# Shaping a minibinder against DNA phosphorothioation-associated protein 4

A tyrosine, set on a helix among phenylalanines and leucines, marks this site on DNA phosphorothioation-associated protein 4 from Alteromonadales. The binder facing it has 91 residues. All structures and changes in binding described here are predicted, not measured.

Target: MNLLKKRINSFRPKFLQSFEPIISRYAQYGGGSKEDKFNRGKAFANVYEFYIYAFFIGLAKNKSLELTSEDTAKDFWEIENWKPADLTEQLIICAIAESDFDMNAVESMDKDSLYKESTKVLSTIEKFANGGFMYIKQKVEESEEAAEDELLFVNLLEED

Starting binder: MLSERLIEFIKDNRDDKDRLDLFQLQVAAFSLIKNGTPEQLEAAAKLLEAKIASLREDADDDDDDDVVEELIEEVEEFVEDLRDEIEEMRR

Predicted structure:
Amino acid sequence: MNLLKKRINSFRPKFLQSFEPIISRYAQYGGGSKEDKFNRGKAFANVYEFYIYAFFIGLAKNKSLELTSEDTAKDFWEIENWKPADLTEQLIICAIAESDFDMNAVESMDKDSLYKESTKVLSTIEKFANGGFMYIKQKVEESEEAAEDELLFVNLLEED
Amino acid sequence: MLSERLIEFIKDNRDDKDRLDLFQLQVAAFSLIKNGTPEQLEAAAKLLEAKIASLREDADDDDDDDVVEELIEEVEEFVEDLRDEIEEMRR
Repeated sequence: MNLLKKRINSFRPKFLQSFEPIISRYAQYGGGSKEDKFNRGKAFANVYEFYIYAFFIGLAKNKSLELTSEDTAKDFWEIENWKPADLTEQLIICAIAESDFDMNAVESMDKDSLYKESTKVLSTIEKFANGGFMYIKQKVEESEEAAEDELLFVNLLEED
Repeated sequence: MLSERLIEFIKDNRDDKDRLDLFQLQVAAFSLIKNGTPEQLEAAAKLLEAKIASLREDADDDDDDDVVEELIEEVEEFVEDLRDEIEEMRR
């Protein structure tokens, strides 16, 4: 478990470049960068907070989007740098569970096998986060009134 | 210890979306409300309370669901903390 968690925490999850406009609209770049004092009103103080939210929206709404080698995608910070650690632990737990990872086999895996299995977890993180961004993008594009609502991200927690 | 229990709970309940939604929505709400206004936090608390009530209505007929009750209790504690935060912000 500890070696697997350490490996997953070193990943830099990706998002499609096409989602960058909604990410920049609702999250502050750079986590406290030079624009921090002017962007306090954004729903997410950091991109990784929005990424975590999008991942769980993807799970809750059953929306996933597989990334392919032909997609233009961007990465950002390693998961180990996301805060707080309990949010990232919850994300990792859900990703492991959704990836059909065999928890009984972990202790018998060598490092190469563990690395291969851990990339399945990364792919699961990415597909649900990007599925969540896809869902959010659709909601924002359907209604500018909804997109401007300060309760947008609370309203999205409701069932469809 | 807790991670392994949660992983098995999620795997065992993949077809029971209502139980998984409470957990997933709690974590999503947590990621959102780090910067929330009192109005946003209140709206999130009300949503989680409504979901808890719905799950309890369904679970009253289920004798074997100790893990769901543990999850509900954890989310209730989170909601209590959320409402304490709202009260502090409004003082």

Mutations always refer to the binder, and each mutant is built on the working design, the best so far.

## 1. K17Q/L25R/A28K

Computed against the starting design, K17Q/L25R/A28K is strongly negative for binding. On binder helix 2, K17 only grazes the target, but L25 packs on target L157 and A28 on target Y53. The mutant has no reliable pose. Placing positive charges against these largely nonpolar side chains is a plausible cause, and the starting design stays.

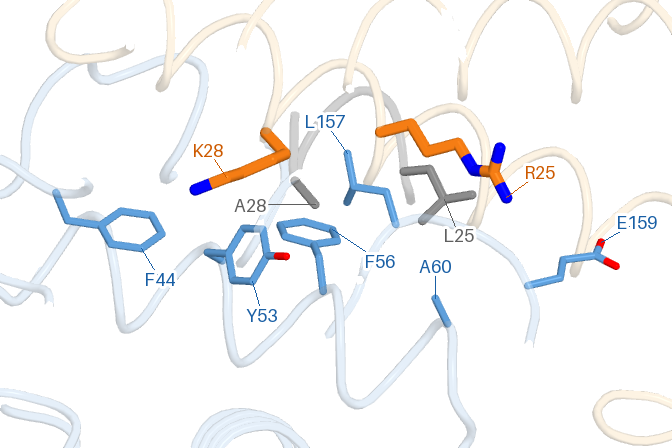
A28K and L25R, laid onto the earlier pose near target Y53, F56 and L157, with old side chains gray, new ones orange and target residues blue. Here and below, any dashes link polar atoms that lie close in one sampled model; only those that persist from model to model count as bonds in the text.

## 2. I10T/K17V/L47Y/K51N

Carrying I10T/K17V/L47Y/K51N, the binder is predicted to underperform the working design badly. Besides the peripheral K17, it replaces I10, which rests on target C94 and A97, L47, which covers target L157 and E158, and K51, which pairs with target E159. No dependable complex emerges, perhaps because helices 1 and 3 are disturbed together. The mutations are dropped.

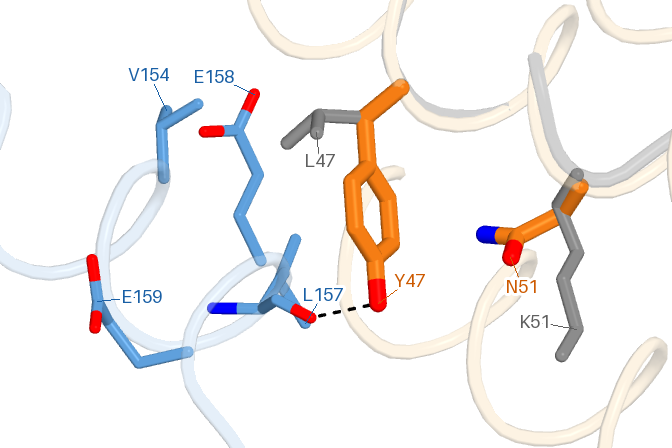
L47Y and K51N beside target V154, L157, E158 and E159.

## 3. K34R/E39D/Q40F/A43D

The binder bearing K34R/E39D/Q40F/A43D is expected to stick far worse than the working design, and is set aside. Its placement is uncertain. K34R keeps the charge that pairs with target E49. However, Q40F removes a side chain that hydrogen-bonds to the target's E150 backbone, while E39D and A43D leave short acids near target L151, possibly a poor match.

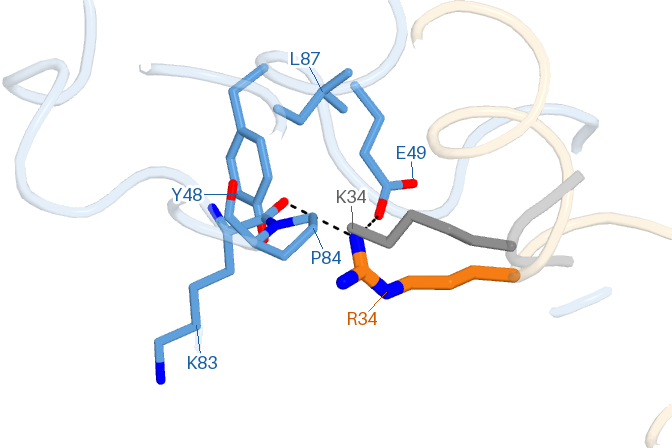
K34R near target E49, K83 and P84.

## 4. L6F/D21Q/A28I

L6F/D21Q/A28I produces about the same predicted binding as the working design, which is retained. I28 reaches beyond target Y53 to F56 and L157. Q21 trades a repulsion with target E159 for a hydrogen bond to the L157 backbone. Meanwhile, F6 largely loses leucine's hold on target I93, and binder L32 leaves target V154. Gains and losses may cancel.

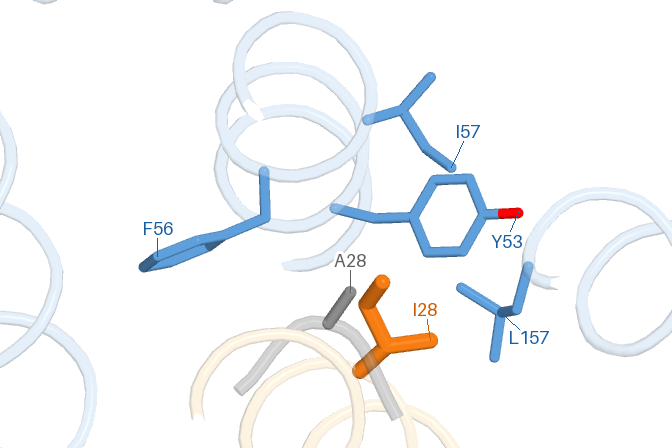
A28I among target Y53, F56, I57 and L157.

## 5. K17F/F23A/A44N

The computed effect of K17F/F23A/A44N on binding is sharply negative, so the working design stands. Binder K17 and A44 scarcely meet the target, whereas F23 lies against target Q90 and C94. Removing that ring could leave a gap, though without a credible pose the blame cannot be assigned.

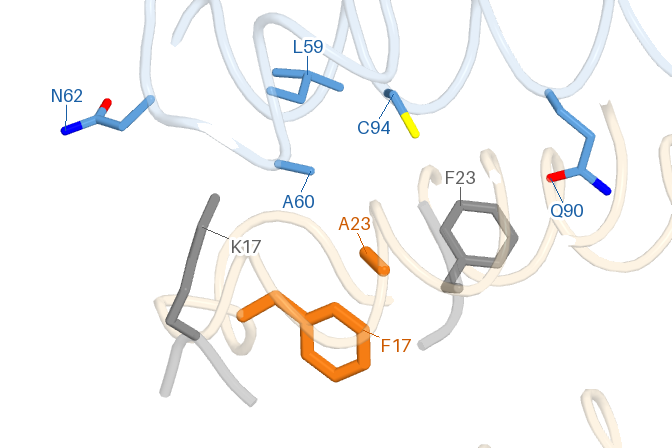
F23A and K17F, laid onto the earlier pose near target L59, A60, Q90 and C94.

## 6. L25I

With L25I alone, the binder outperforms the working design in predicted binding and replaces it. Both side chains pack on target L157, so the contacts do not explain the gain. Isoleucine branches closer to the backbone and may fit slightly differently.

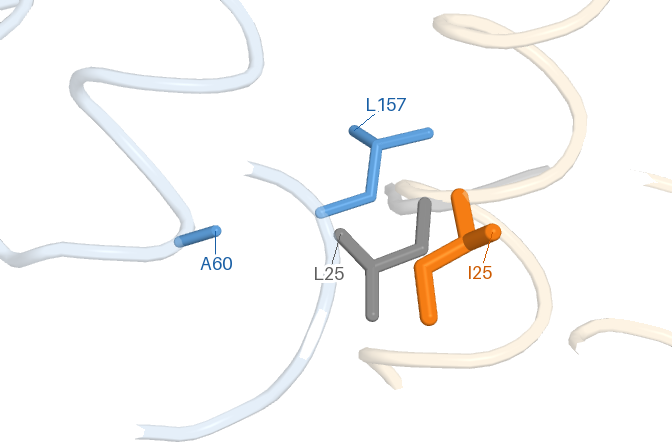
L25I beside target A60 and L157.

## 7. E4Y/Q26L/A28L/N35A

The binder bearing E4Y/Q26L/A28L/N35A is predicted to stick much less well than the working design, and is discarded. Beforehand, E4 touches target M1, Q26 brushes Q90 and A28 meets Y53. Binder N35 packs on target A45 and hydrogen-bonds to the K42 backbone. Alanine cannot make that side-chain bond, one possible reason that no convincing pose is found.

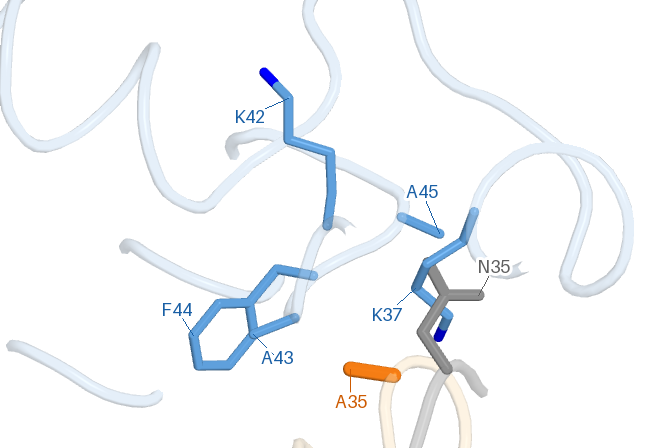
N35A beside the target loop containing K42, F44 and A45.

## 8. Q24A

Q24A produces looser predicted binding than the working design and is not kept. Glutamine spans target F56 and L59, while alanine reaches only F56. Contacts shift elsewhere too: binder V27 moves from target Q90 to I52, and binder I10 leaves target C94. With these neighbours, the longer side chain seems to help seat helix 2.

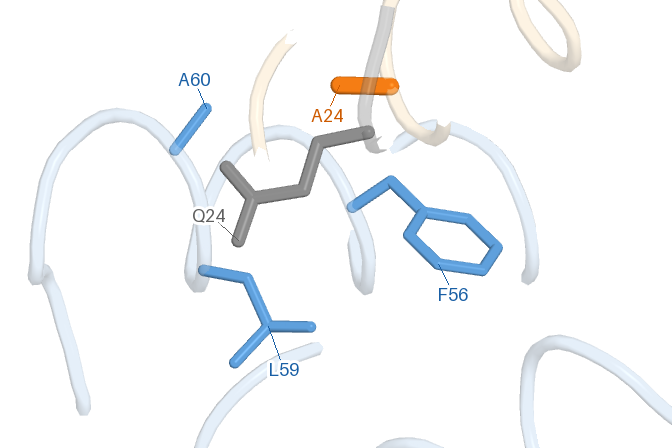
Q24A facing target F56, L59 and A60.

## 9. L6R/K34R/S54N

Computed against the working design, L6R/K34R/S54N is positive for binding and is carried forward. R6 still packs on target I93, presumably through its hydrocarbon stem, and R34 preserves the salt bridge to target E49. Position 54 makes no lasting contact either way. Binder L2 gains target I92, while both the attraction (binder K51) and the repulsion (binder D18) with target E159 disappear. No single mutation can take the credit, but K34R, also in mutant 3, is evidently tolerated.

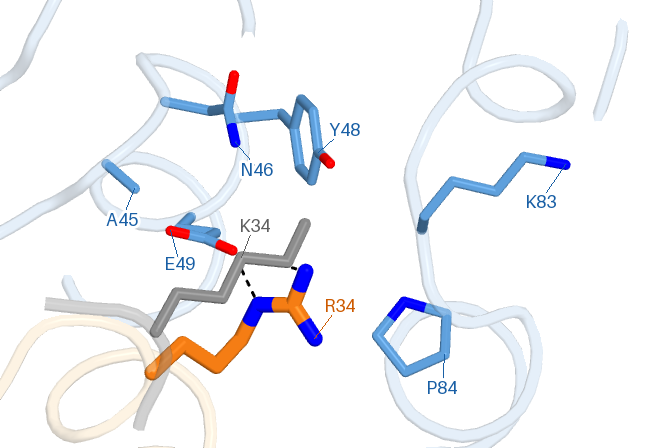
K34R near target N46, Y48 and E49.

## 10. R6E/I7V/R14Q/A43S

Carrying R6E/I7V/R14Q/A43S, the binder is expected to fall far short of the working design, with no trustworthy pose, and is rejected. R6 and I7 share target I93, and I7 also covers I96, A97 and M103. Binder R14 hydrogen-bonds to the target's A97 backbone, and binder A43 touches target V154. Shorter or more polar replacements may erode these supports together.

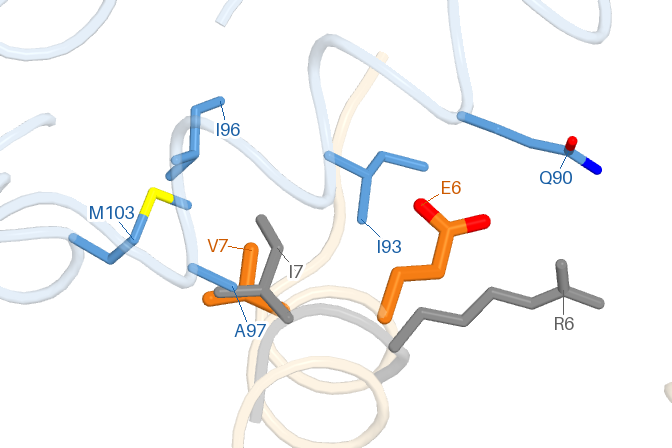
I7V and R6E against target I93, I96, A97 and M103.

## 11. E4R/F23K/I25Y/T37I

The binder bearing E4R/F23K/I25Y/T37I sticks less well in the model than the working design, which stays. R4 swaps target M1 for M103 and a salt bridge to E107, and Y25 adds a hydrogen bond to the target's L157 backbone. Yet K23 keeps only target Q90, losing C94, and I37 touches target E150 without threonine's hydrogen bond. The new polar contacts apparently do not repay the losses.

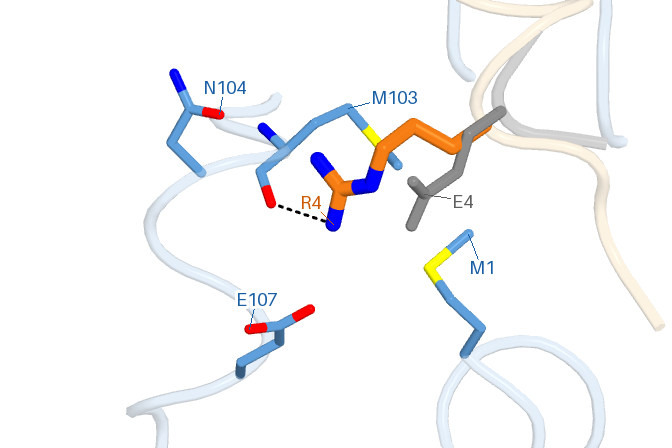
E4R near target M1, M103 and E107.

## 12. R14P/V27I/L48I/I72V

R14P/V27I/L48I/I72V gives looser predicted binding than the working design and goes no further. I27 adds target L87 to valine's contacts with F56 and Q90, while binder positions 48 and 72 have no persistent contact. P14 loses the hydrogen bond to the target's A97 backbone and may constrain the binder's loop, making it a reasonable suspect.

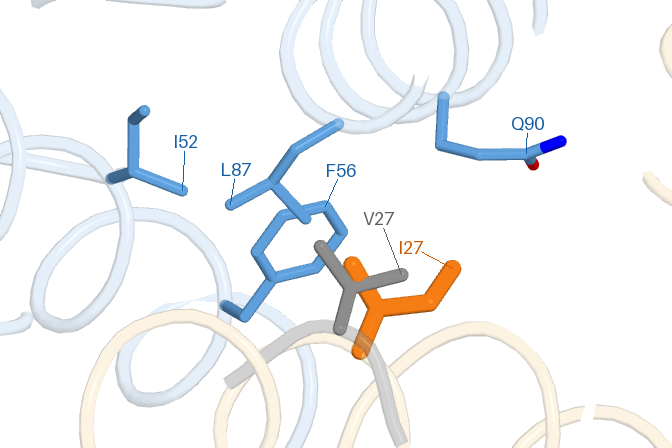
V27I among target I52, F56, L87 and Q90.

## 13. I7D/R14K/F23Y/L47R

The computed outcome of I7D/R14K/F23Y/L47R is heavily negative for binding, leaving the working design unchanged. The pose is unresolved. I7D puts a charge where isoleucine covered target I93, I96 and M103, and L47R puts another by target L157. These look costlier than the conservative changes facing target A97 (R14K) and Q90 (F23Y), though none is tested alone.

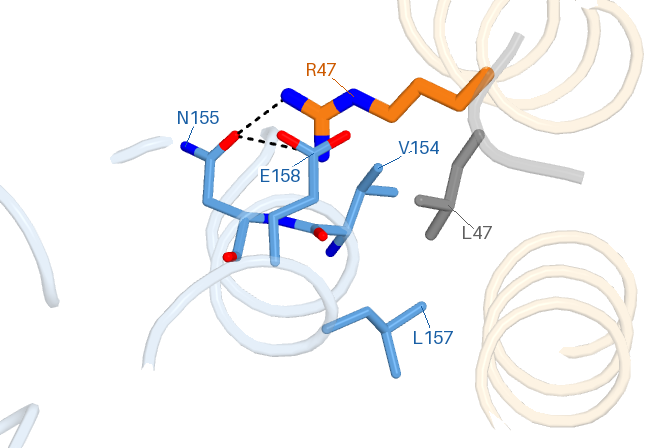
L47R beside target V154, L157 and E158.

## 14. Q24A/V27I/A28L

With Q24A/V27I/A28L, the binder is predicted to outperform the working design and takes its place. Helix 2 settles differently. Position 24 moves from target F56 and L59 to Y53 and L157. Position 27 leaves target F56 and Q90 for E49, I52, Y53 and L87. Binder L28 extends beyond target Y53 to F44, F153 and V154.

Each mutation has already appeared in a losing mutant, Q24A by itself. They probably cooperate here, with a small residue at 24 letting the larger ones close around target Y53.

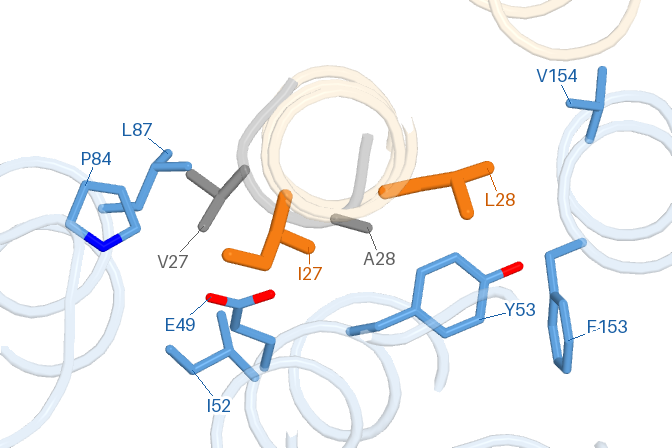
V27I and A28L, with the old binder laid onto the new pose, near target I52, Y53, L87 and F153.

## 15. I10F/L20H/D21A/I25L

The binder bearing I10F/L20H/D21A/I25L is expected to stick better than the working design and is adopted. F10 keeps target C94 but loses A97, and H20 retains leucine's contacts with target L59 and A60. D21A removes an acid from against target L157, leaving only a light touch, which may suit that nonpolar side chain. Position 25 returns to leucine, still on L157, although the reversal's own effect is unknown. The contacts do not single out a cause.

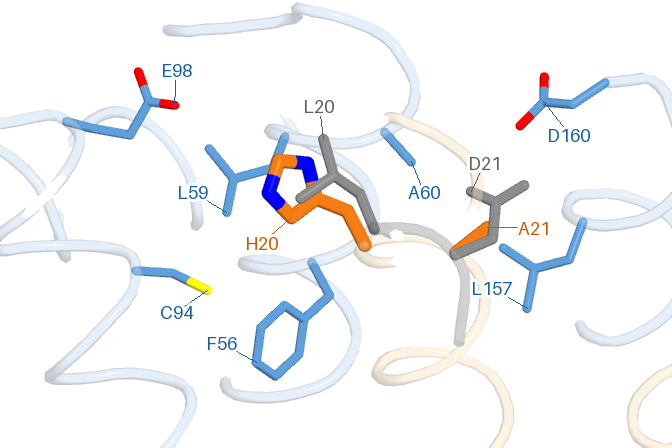
L20H and D21A near target F56, L59, A60 and L157.

## What the predictions favor

Mutant 15 is the best design overall, with a confidently modelled interface and far better predicted binding than the start. It carries L6R/I10F/L20H/D21A/Q24A/V27I/A28L/K34R/S54N.

Final binder: MLSERRIEFFKDNRDDKDRHALFALQILAFSLIRNGTPEQLEAAAKLLEAKIANLREDADDDDDDDVVEELIEEVEEFVEDLRDEIEEMRR

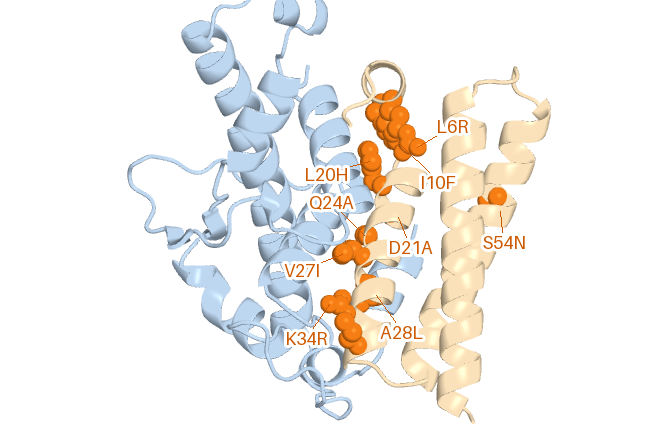
The final complex, with the target pale blue, the binder pale orange and side chains that differ from the start as orange spheres.

The predictions favor a nonpolar face on binder helix 2, centred on target Y53. Alanine at 24 works alongside isoleucine at 27 and leucine at 28, with phenylalanine at 23 and leucine or isoleucine at 25. On the flanks, binder I7 covers target I93, I96 and M103, and binder L47 covers target L157. Polar residues complete the rim: arginine or lysine at 34 pairs with target E49, while binder N35 and Q40 hydrogen-bond to the target backbone.

The predictions disfavor mutants that put charges at binder positions 7, 23, 25, 28, 43 or 47, strip the ring from 23, or replace R14. These warnings come from combined mutations, so they remain inferences. Avoid shrinking position 24 alone, since alanine there is favored only together with its larger neighbours.